The site on the target, the protein TonB from Methylobacterium, poses a mixed chemical problem. A helix presents aliphatic side chains beside an arginine, a neighbouring strand offers backbone hydrogen bonds, and the surrounding loops carry both charges. A binder has to cover the nonpolar surface without burying polar groups that have no partner.

Target sequence: MSSRLLTHGTVLLGLLLVPWPAQARTGVTPAVRNWLSALVTRIDAVDRTDRRGETRGAAGTVVVRVAIAPDGSVRQAEIESSSGSPGLDRRALRAVRGASPFKPPPAELLAETGVADLSVPVQFGP

The starting binder is a 114-residue nanobody (VHH): QVQLVESGGGLVQVGGSLRLSCVVSGSDFKNNVVGWYRQAPGKRREMVADIFPGNLAVYAGSVKGRFTISRDNAKKTSYLQMNNVKPEDTGVYYCRLDADYDYWGQGTQVTVSS

Backbone model:
């Protein structure tokens, strides 16, 4: 099953679906995969309701580095990789920040520091 | 037939940077989760970072903000950029491919010296 990325105007944030077999894996658990899927869906939903449509039709990918607290609130969100478009960069940050709060992160992502640390690609256009 | 080969390990000073590479052969790669794990002597192997198809990535709390995982699907290669390294980053770093099975490389040693 190919994973998908959610994008605004098209869908592109990829999550690899774990095959149905109950394989013993030493990787990211189903709880983390489900939480990531919900996170991506919420960011996309927030962006679709954004009334600043001046970047409509523009294409690019913005990577946002985000820290999420145990209560699901965004503690930090910064551009890790710019699309090259300040408008798309701002739109990506608004979508990520506006999606706060997320569902509480699974405990395994909070170990040691008390925050979940992610790189989230936000893709716009085709 | 699936093979993973890590490289780029070595000695690095505290506060320094190092870039690890994992070249994958025998798989489609672009549709797989790729991960970096590490194991210090006497400790369990622990997740450092995973990157999904489409480049969403998650990180262990112990490396928050200091490491970045990336992938190049054309070269079937994953990278781990390690910045501002600390003594606790010392260990053997393994690349993992999450396909039909878990595939592991042989590991590359990273030693952080003061």
């Amino acid at each position: 099953m190919s994973s998908r990325l959610l994008t605004h105007g098209t869908v592109l944030l990829g999550l690899l679906l774990v095959p149905w077999p109950a394989q013993a894996r030493t990787g990211v658990t189903p709880a983390v995969r489900n939480w990531l899927s919900a996170l991506v869906t919420r960011i996309d939903a927030v962006d679709r309701t954004d009334r600043r449509g001046e970047t409509r039709g523009a294409a690019g990918t913005v990577v946002v580095r985000v820290a999420i607290a145990p209560d699901g609130s965004v503690r930090q969100a910064e551009i890790e990789s710019s699309s090259g478009s300040p408008g798309l960069d701002r739109r990506a940050l608004r979508a990520v920040r506006g999606a706060s709060p997320f569902k509480p992160p699974p405990a395994e992502l909070l170990a040691e520091t008390g925050v979940a640390d992610l790189s989230v690609p936000v893709q716009f256009g085709p | 037939q699936v093979q993973l080969v890590e490289s780029g390990g070595g000695l690095v000073q505290v506060g320094g940077s190092l870039r690890l590479s994992c070249v994958v052969s025998g798989s489609d790669f672009k549709n797989n989760v790729v991960g970096w794990y590490r194991q210090a002597p006497g400790k369990r192997r622990e997740m450092v970072a995973d990157i999904f198809p489409g480049n969403l990535a998650v990180y262990a709390g112990s490396v928050k903000g200091r490491f970045t995982i990336s992938r190049d699907n054309a070269k079937k290669t994953s990278y781990l950029q390690m910045n501002n390294v600390k003594p606790e980053d010392t260990g053997v770093y393994y690349c993992r491919l999450d396909a039909d099975y878990d595939y592991w490389g042989q590991g590359t040693q990273v030693t952080v010296s003061s």

Numbering runs sequentially along each chain, without an antibody numbering scheme. All structures and binding effects here come from computation, not measurement.

In the starting model, the binder's CDR2 loop spans helix and strand. Its Phe52, Leu56 and Val58 meet target Leu36, while its Ala57 and Tyr59 pair backbone to backbone with target Ser119 and Asp117. In CDR3, binder Asp98 and Asp102 form salt bridges with target Arg33 and Arg25. This design is the first running best, and every substitution below is made in the binder.

## Candidate 1

Our calculations indicate that p.Ala57His with p.Tyr59Asn strongly disfavors complex formation. Both CDR2 positions originally hydrogen-bond to the target strand, and the tyrosine also lies against target Arg65, Asp117 and Leu118. The variant cannot be placed reliably, so its contacts are unknown. Crowding by histidine and loss of the aromatic ring are both plausible causes. The starting design remains the running best.

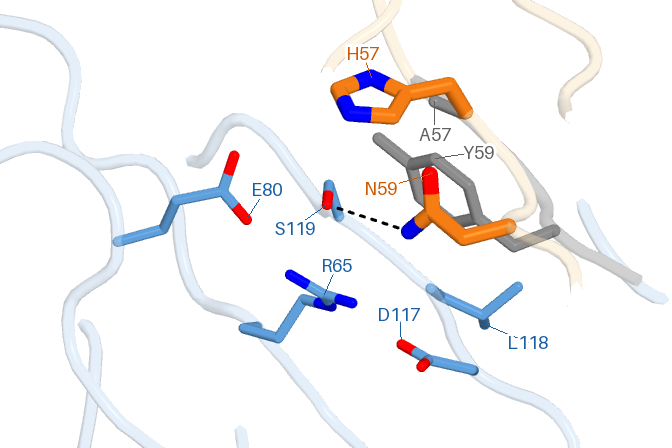
Substitutions p.Tyr59Asn and p.Ala57His near target Arg65, Asp117, Leu118 and Ser119, with old side chains gray, new ones orange and target residues blue. In every panel, a dashed line is a polar contact in that particular model; only those that persist from model to model count as bonds in the text.

## Candidate 2

The variant with p.Asn55Gly and p.Asp102Asn behaves in the model as an improved binder. Position 55 in CDR2 only grazes target Ser119 and Pro121, before and after. In CDR3, neutralizing Asp102 removes its salt bridge to target Arg25 and its hydrogen bond to Thr26. The pose shifts, and binder Leu56 leaves target Pro121. These losses do not explain the gain, though glycine may let CDR2 turn with less strain. Both substitutions enter the running best.

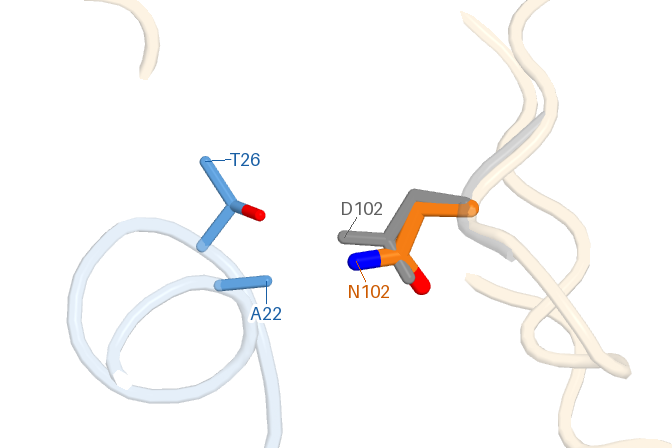
Substitution p.Asp102Asn near target Ala22 and Thr26, with the old binder laid onto the new pose.

## Candidate 3

When p.Asp50Thr and p.Asp98Tyr are introduced, the predicted complex is much weaker. In the running best, Asp50 of CDR2 rests against target Val28, and Asp98 of CDR3 pairs with target Arg33. No dependable pose emerges for the variant. Tyrosine cannot form that salt bridge, which may matter, but the two effects cannot be separated. Both aspartates stay.

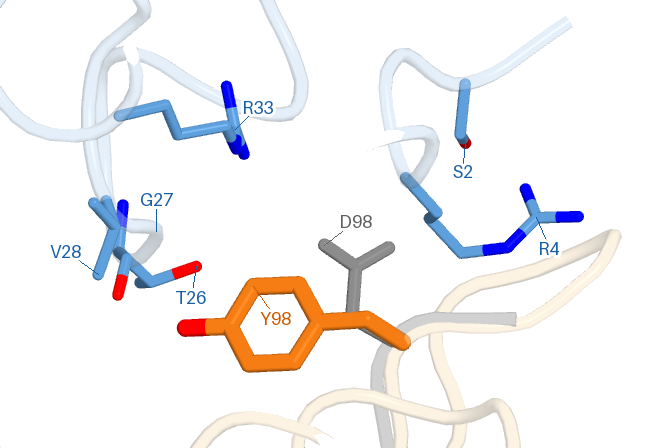
Substitution p.Asp98Tyr near target Thr26, Val28 and Arg33, with the variant laid onto the earlier pose.

## Candidate 4

Calculation indicates that p.Leu56Val with p.Tyr59Gly disfavors complex formation. Valine still reaches target Leu36, but glycine gives up the tyrosine's packing and hydrogen bonds along the strand, merely brushing target Asp117. Binder Val58 also loses target Leu36. New contacts, including a salt bridge from binder Lys64 to target Asp117, apparently fail to compensate. Neither substitution is kept.

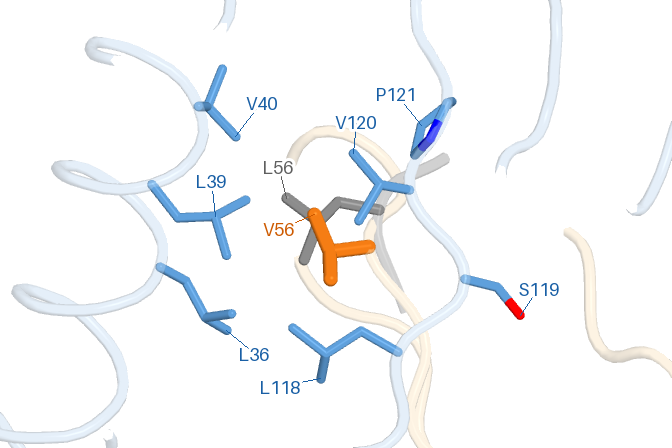
Substitution p.Leu56Val among target Leu36, Val40, Leu118 and Pro121.

## Candidate 5

The variant combining p.Gly54Val, p.Val58Leu and p.Asp100Arg is modelled as a severely compromised binder. In CDR2, Val54 makes only glancing contacts, and Leu58 meets the same target residues as valine, Leu36 and Leu118. Position 100 in CDR3 has no lasting contact with either charge. The pose shifts, and although binder Leu56 regains target Pro121, the salt bridge from binder Asp98 to target Arg33 breaks. Extra CDR2 bulk may displace the binder, or the new arginine may be unwelcome near a basic patch. The running best stands.

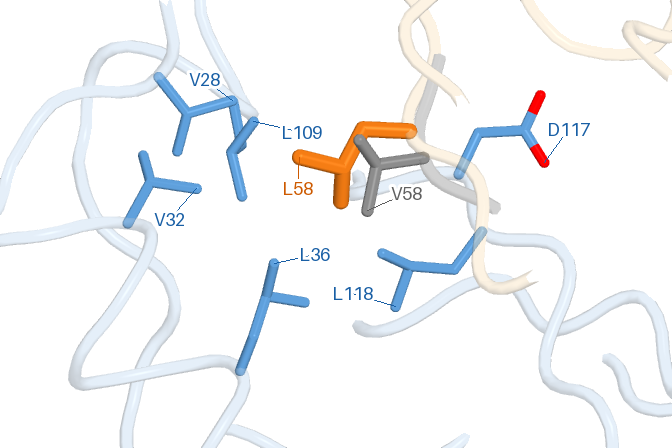
Substitution p.Val58Leu near target Val32, Leu36, Leu109 and Leu118.

## Candidate 6

With p.Asp100Ser, p.Tyr101Arg and p.Asn102Asp introduced, the complex is predicted to be tighter. CDR3 positions 100 and 101 make no persistent target contact in either form. The restored Asp102 hydrogen-bonds to target Thr26, without recovering the bridge to Arg25. Binder Arg96 now lies against Thr26, binder Tyr37 moves its hydrogen bond from the backbone of Thr26 to that of Gly27, and binder Asp50 loosens from target Val28. A better fit to this target loop may be responsible, but no single substitution can take the credit. All three are carried forward.

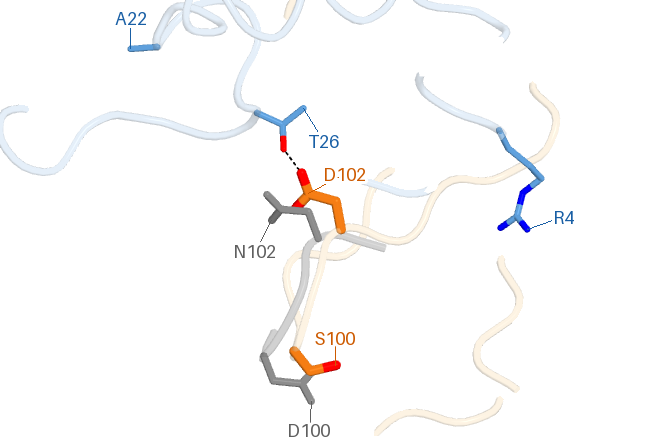
Substitutions p.Asn102Asp and p.Asp100Ser near target Arg4, Ala22 and Thr26.

## Candidate 7

Our calculations indicate that p.Val33Tyr, p.Asp50Gln and p.Gly54Val together strongly disfavor complex formation. In CDR1, Tyr33 just reaches target Arg33, where valine had no stable contact. Gln50 presses more closely on target Gly27 and Val28, while Val54, like glycine, only skims target Pro121. Meanwhile, binder Tyr37, Phe52 and Trp104 lose contacts with target Gly27, Arg33 and Thr26, respectively. The larger side chains may prop the surfaces apart. None is retained.

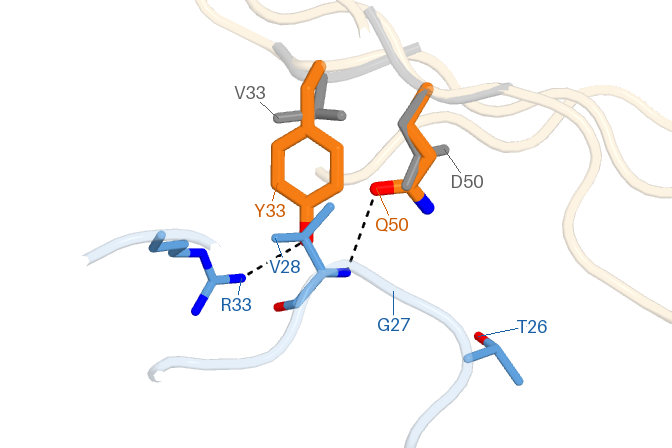
Substitutions p.Val33Tyr and p.Asp50Gln near target Thr26, Gly27, Val28 and Arg33.

## Candidate 8

The variant carrying p.Gly54Glu, p.Leu56Glu and p.Asp102Ser is predicted to be a badly compromised binder. It adopts a different pose, in which both glutamates form salt bridges with target Arg90, and Glu56 also with Arg94. Position 56 abandons target Leu36, and Ser102 lacks the hydrogen bond to target Thr26. A carboxylate is probably too costly to bury against the nonpolar helix face, and ion pairs elsewhere appear a poor replacement. The running best is unchanged.

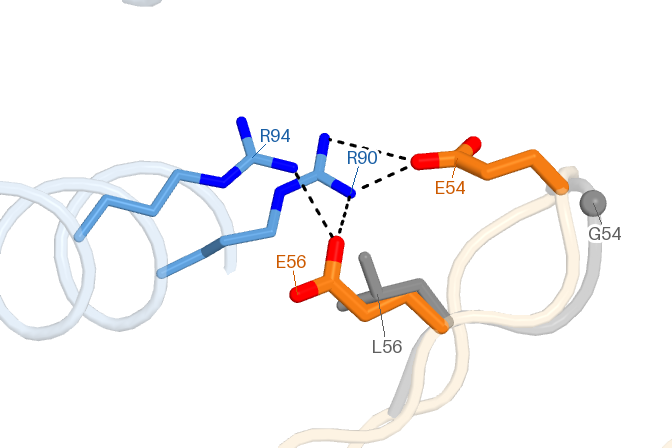
Substitutions p.Leu56Glu and p.Gly54Glu near target Arg90 and Arg94, with the old binder laid onto the new pose.

## Candidate 9

When p.Phe52Pro and p.Tyr59Arg are introduced, the computed complex is far weaker. This removes two CDR2 rings, one covering target Val28, Arg33 and Leu36 and the other lying along the strand. The model settles on no trustworthy arrangement. Proline could distort the loop, and arginine would bring positive charge close to target Arg65. The pair is dropped.

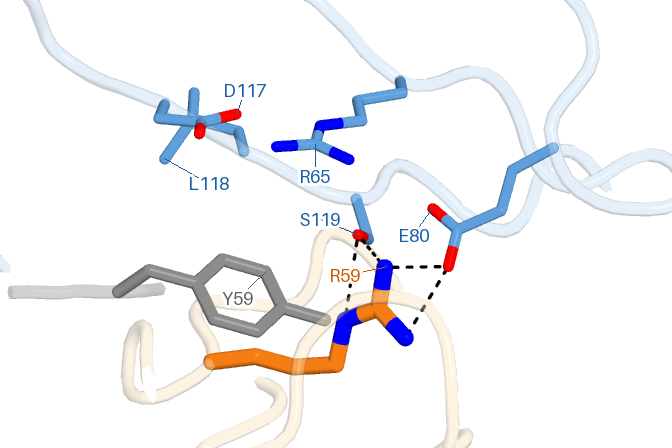
Substitution p.Tyr59Arg near target Arg65, Glu80, Asp117 and Ser119.

## Candidate 10

Calculation indicates that p.Phe52Leu with p.Leu56Ile favors complex formation. Leu52 keeps target Val28 and Leu36 while releasing Arg33. Ile56 adds target Val40 and Pro121 to its contact with Leu36, so one side chain now links helix and strand. Binder Asp50 returns to target Val28 and binder Thr68 gains a hydrogen bond to target Glu80, although binder Asp102 and Trp104 leave target Thr26. Closer aliphatic packing is the likely explanation, with the share of each substitution unresolved. Both join the running best.

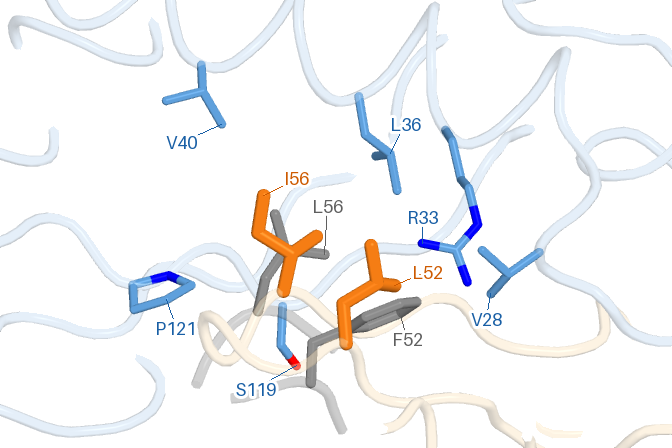
Substitutions p.Leu56Ile and p.Phe52Leu against target Val28, Leu36, Val40 and Pro121.

## Candidate 11

The variant with p.Val33Trp and p.Tyr59Asn behaves computationally as a heavily compromised binder. Tryptophan turns the slight contacts of valine into packing against target Val28, Arg33 and Leu36, but binder Asp50 and Leu52 both lose Val28. Asn59 preserves the backbone pairing and adds hydrogen bonds to target Asp117, yet no longer covers Leu118. The tryptophan may simply displace its neighbours, and extra hydrogen bonds may not replace a ring's buried surface. Neither substitution is adopted.

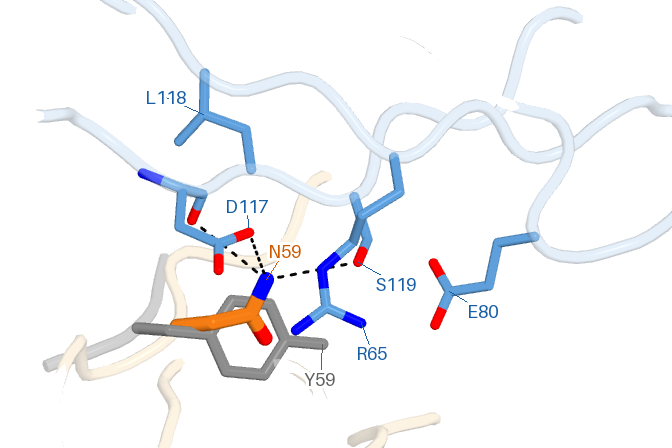
Substitution p.Tyr59Asn beside target Arg65, Asp117, Leu118 and Ser119.

## Candidate 12

Introducing p.Gly54Val and p.Ala57Glu makes the predicted complex much weaker. Gly54 lies at the edge of target Pro121, and Ala57 pairs with the backbone of target Ser119. The variant's placement is too uncertain to interpret. Valine at 54 and a larger residue at 57 have each appeared in weaker candidates, suggesting limited room or backbone freedom here. The running best holds.

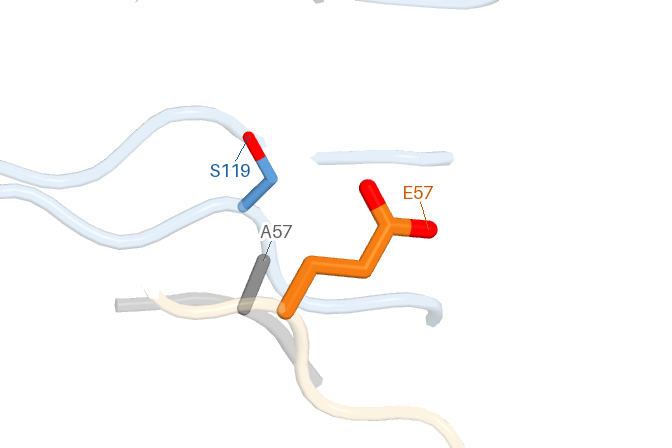
Substitution p.Ala57Glu beside target Ser119.

## Candidate 13

Our calculations indicate that p.Leu52Tyr with p.Gly55Asn strongly disfavors complex formation. Tyr52 adds target Arg33 to the leucine's contacts, while Asn55 remains as peripheral as glycine. The pose shifts, separating binder Asp50 from target Val28, binder Ile56 from Pro121 and binder Tyr59 from Leu118. One added contact thus accompanies looser packing across CDR2, perhaps from the ring's bulk or the loss of a flexible glycine. Both substitutions are set aside.

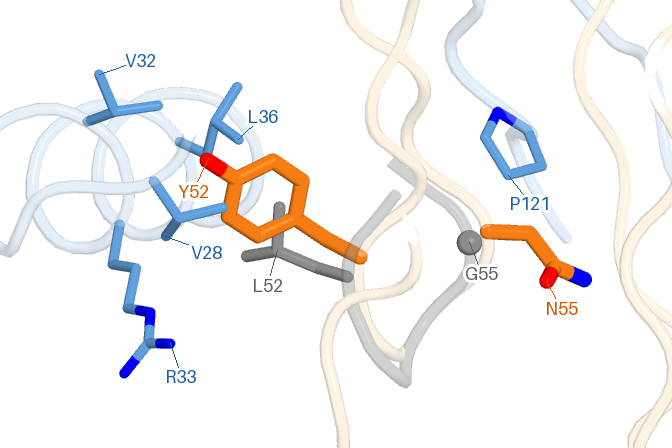
Substitutions p.Leu52Tyr and p.Gly55Asn near target Val28, Arg33, Leu36 and Pro121.

## Candidate 14

The variant bearing p.Gly55Leu and p.Ile56Glu is modelled as a greatly compromised binder, with no credible pose. Ile56 normally nestles among target Leu36, Val40 and Pro121, none of which can pair with a charge. Glutamate probably suits this patch poorly, as candidate 8 also suggests, and leucine may constrain the adjacent turn. The running best is retained.

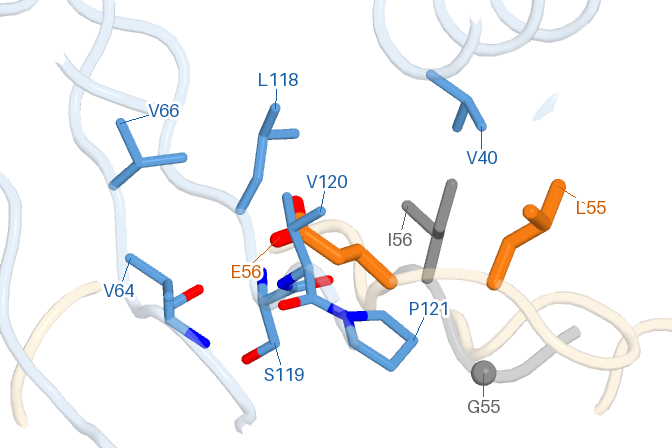
Substitutions p.Ile56Glu and p.Gly55Leu near target Val40, Leu118 and Pro121, with the variant laid onto the earlier pose.

## Candidate 15

When p.Asp50Met and p.Ile56Trp are introduced, the computed complex is far weaker. The binder takes a different pose. Met50 meets target Val32 and Leu36, giving up the aspartate's contact with Val28 and its hydrogen bond to the Gly27 backbone. Trp56 keeps target Val40 and gains Leu39, but loses Leu36 and Pro121. Hydrophobicity alone seems insufficient, as tryptophan may be too large to fit between helix and strand. Neither substitution goes forward.

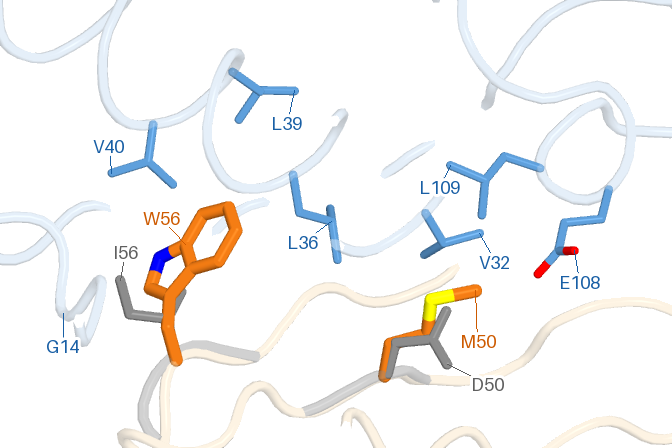
Substitutions p.Ile56Trp and p.Asp50Met near target Val32, Leu36, Leu39 and Val40, with the old binder laid onto the new pose.

## Candidate 16

Calculation indicates that p.Leu52Tyr, p.Gly54Arg and p.Arg101Gly together strongly disfavor complex formation. Beforehand, Leu52 covers target Val28 and Leu36, Gly54 grazes target Pro121, and Arg101 has no regular partner. The variant yields no reliable model. Enlarging positions 52 and 54 echoes earlier losses, though an indirect effect of Gly101 on CDR3 cannot be excluded. The running best stays.

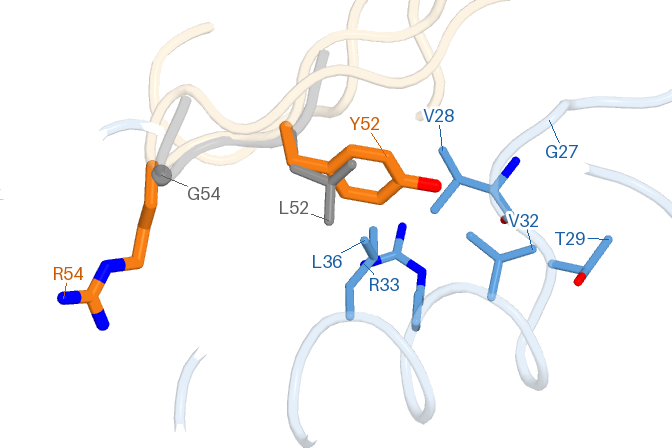
Substitutions p.Leu52Tyr and p.Gly54Arg near target Val28, Val32, Arg33 and Leu36, with the variant laid onto the earlier pose.

## The resulting design

The overall best is candidate 10: QVQLVESGGGLVQVGGSLRLSCVVSGSDFKNNVVGWYRQAPGKRREMVADILPGGIAVYAGSVKGRFTISRDNAKKTSYLQMNNVKPEDTGVYYCRLDASRDYWGQGTQVTVSS

It differs from the start by p.Phe52Leu, p.Asn55Gly, p.Leu56Ile, p.Asp100Ser and p.Tyr101Arg, with position 102 back at aspartate. It is predicted to bind far better than the starting design, and its interface is modelled with confidence.

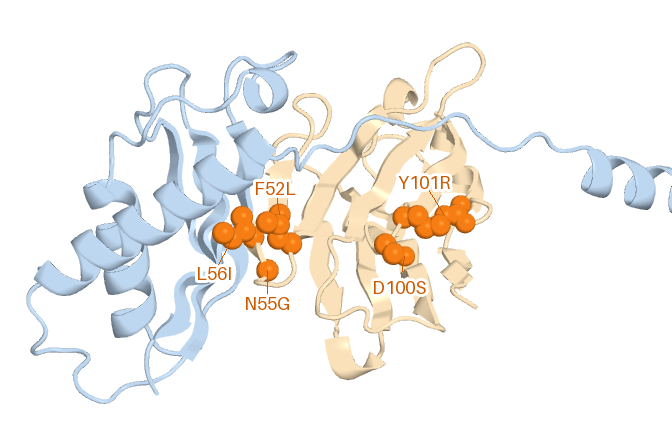
The whole final complex, with the target pale blue, the binder pale orange and side chains that differ from the start as orange spheres.

## What this target wants

The predictions favor medium-sized aliphatic side chains around target Leu36: binder Leu52 toward Val28, Ile56 toward Val40 and Pro121, and Val58 toward Leu109 and Leu118. Along the target strand, they favor a small Ala57 and an aromatic Tyr59, paired with the backbone of Ser119 and Asp117. Glycine is preferred at binder positions 54 and 55.

Polar contacts border this core. The favored design keeps binder Asp50 hydrogen-bonded to the backbone of target Gly27 and binder Asp98 paired with target Arg33, while framework residues from Ser62 to Thr68 engage target Arg65, Glu80, Glu112 and Asp117. Binder positions 100 to 102 have no firm target contact in the final model, so their preferences are less clear.

The predictions argue against charge or a large ring at binder position 56, aromatic bulk at 33, tyrosine or proline at 52, larger residues at 54, 55 or 57, and replacing Asp50 or Tyr59. Because every candidate combines substitutions, these preferences are inferred from patterns. Throughout, new contacts are poorly rewarded when they cost CDR2 its simultaneous fit to helix and strand.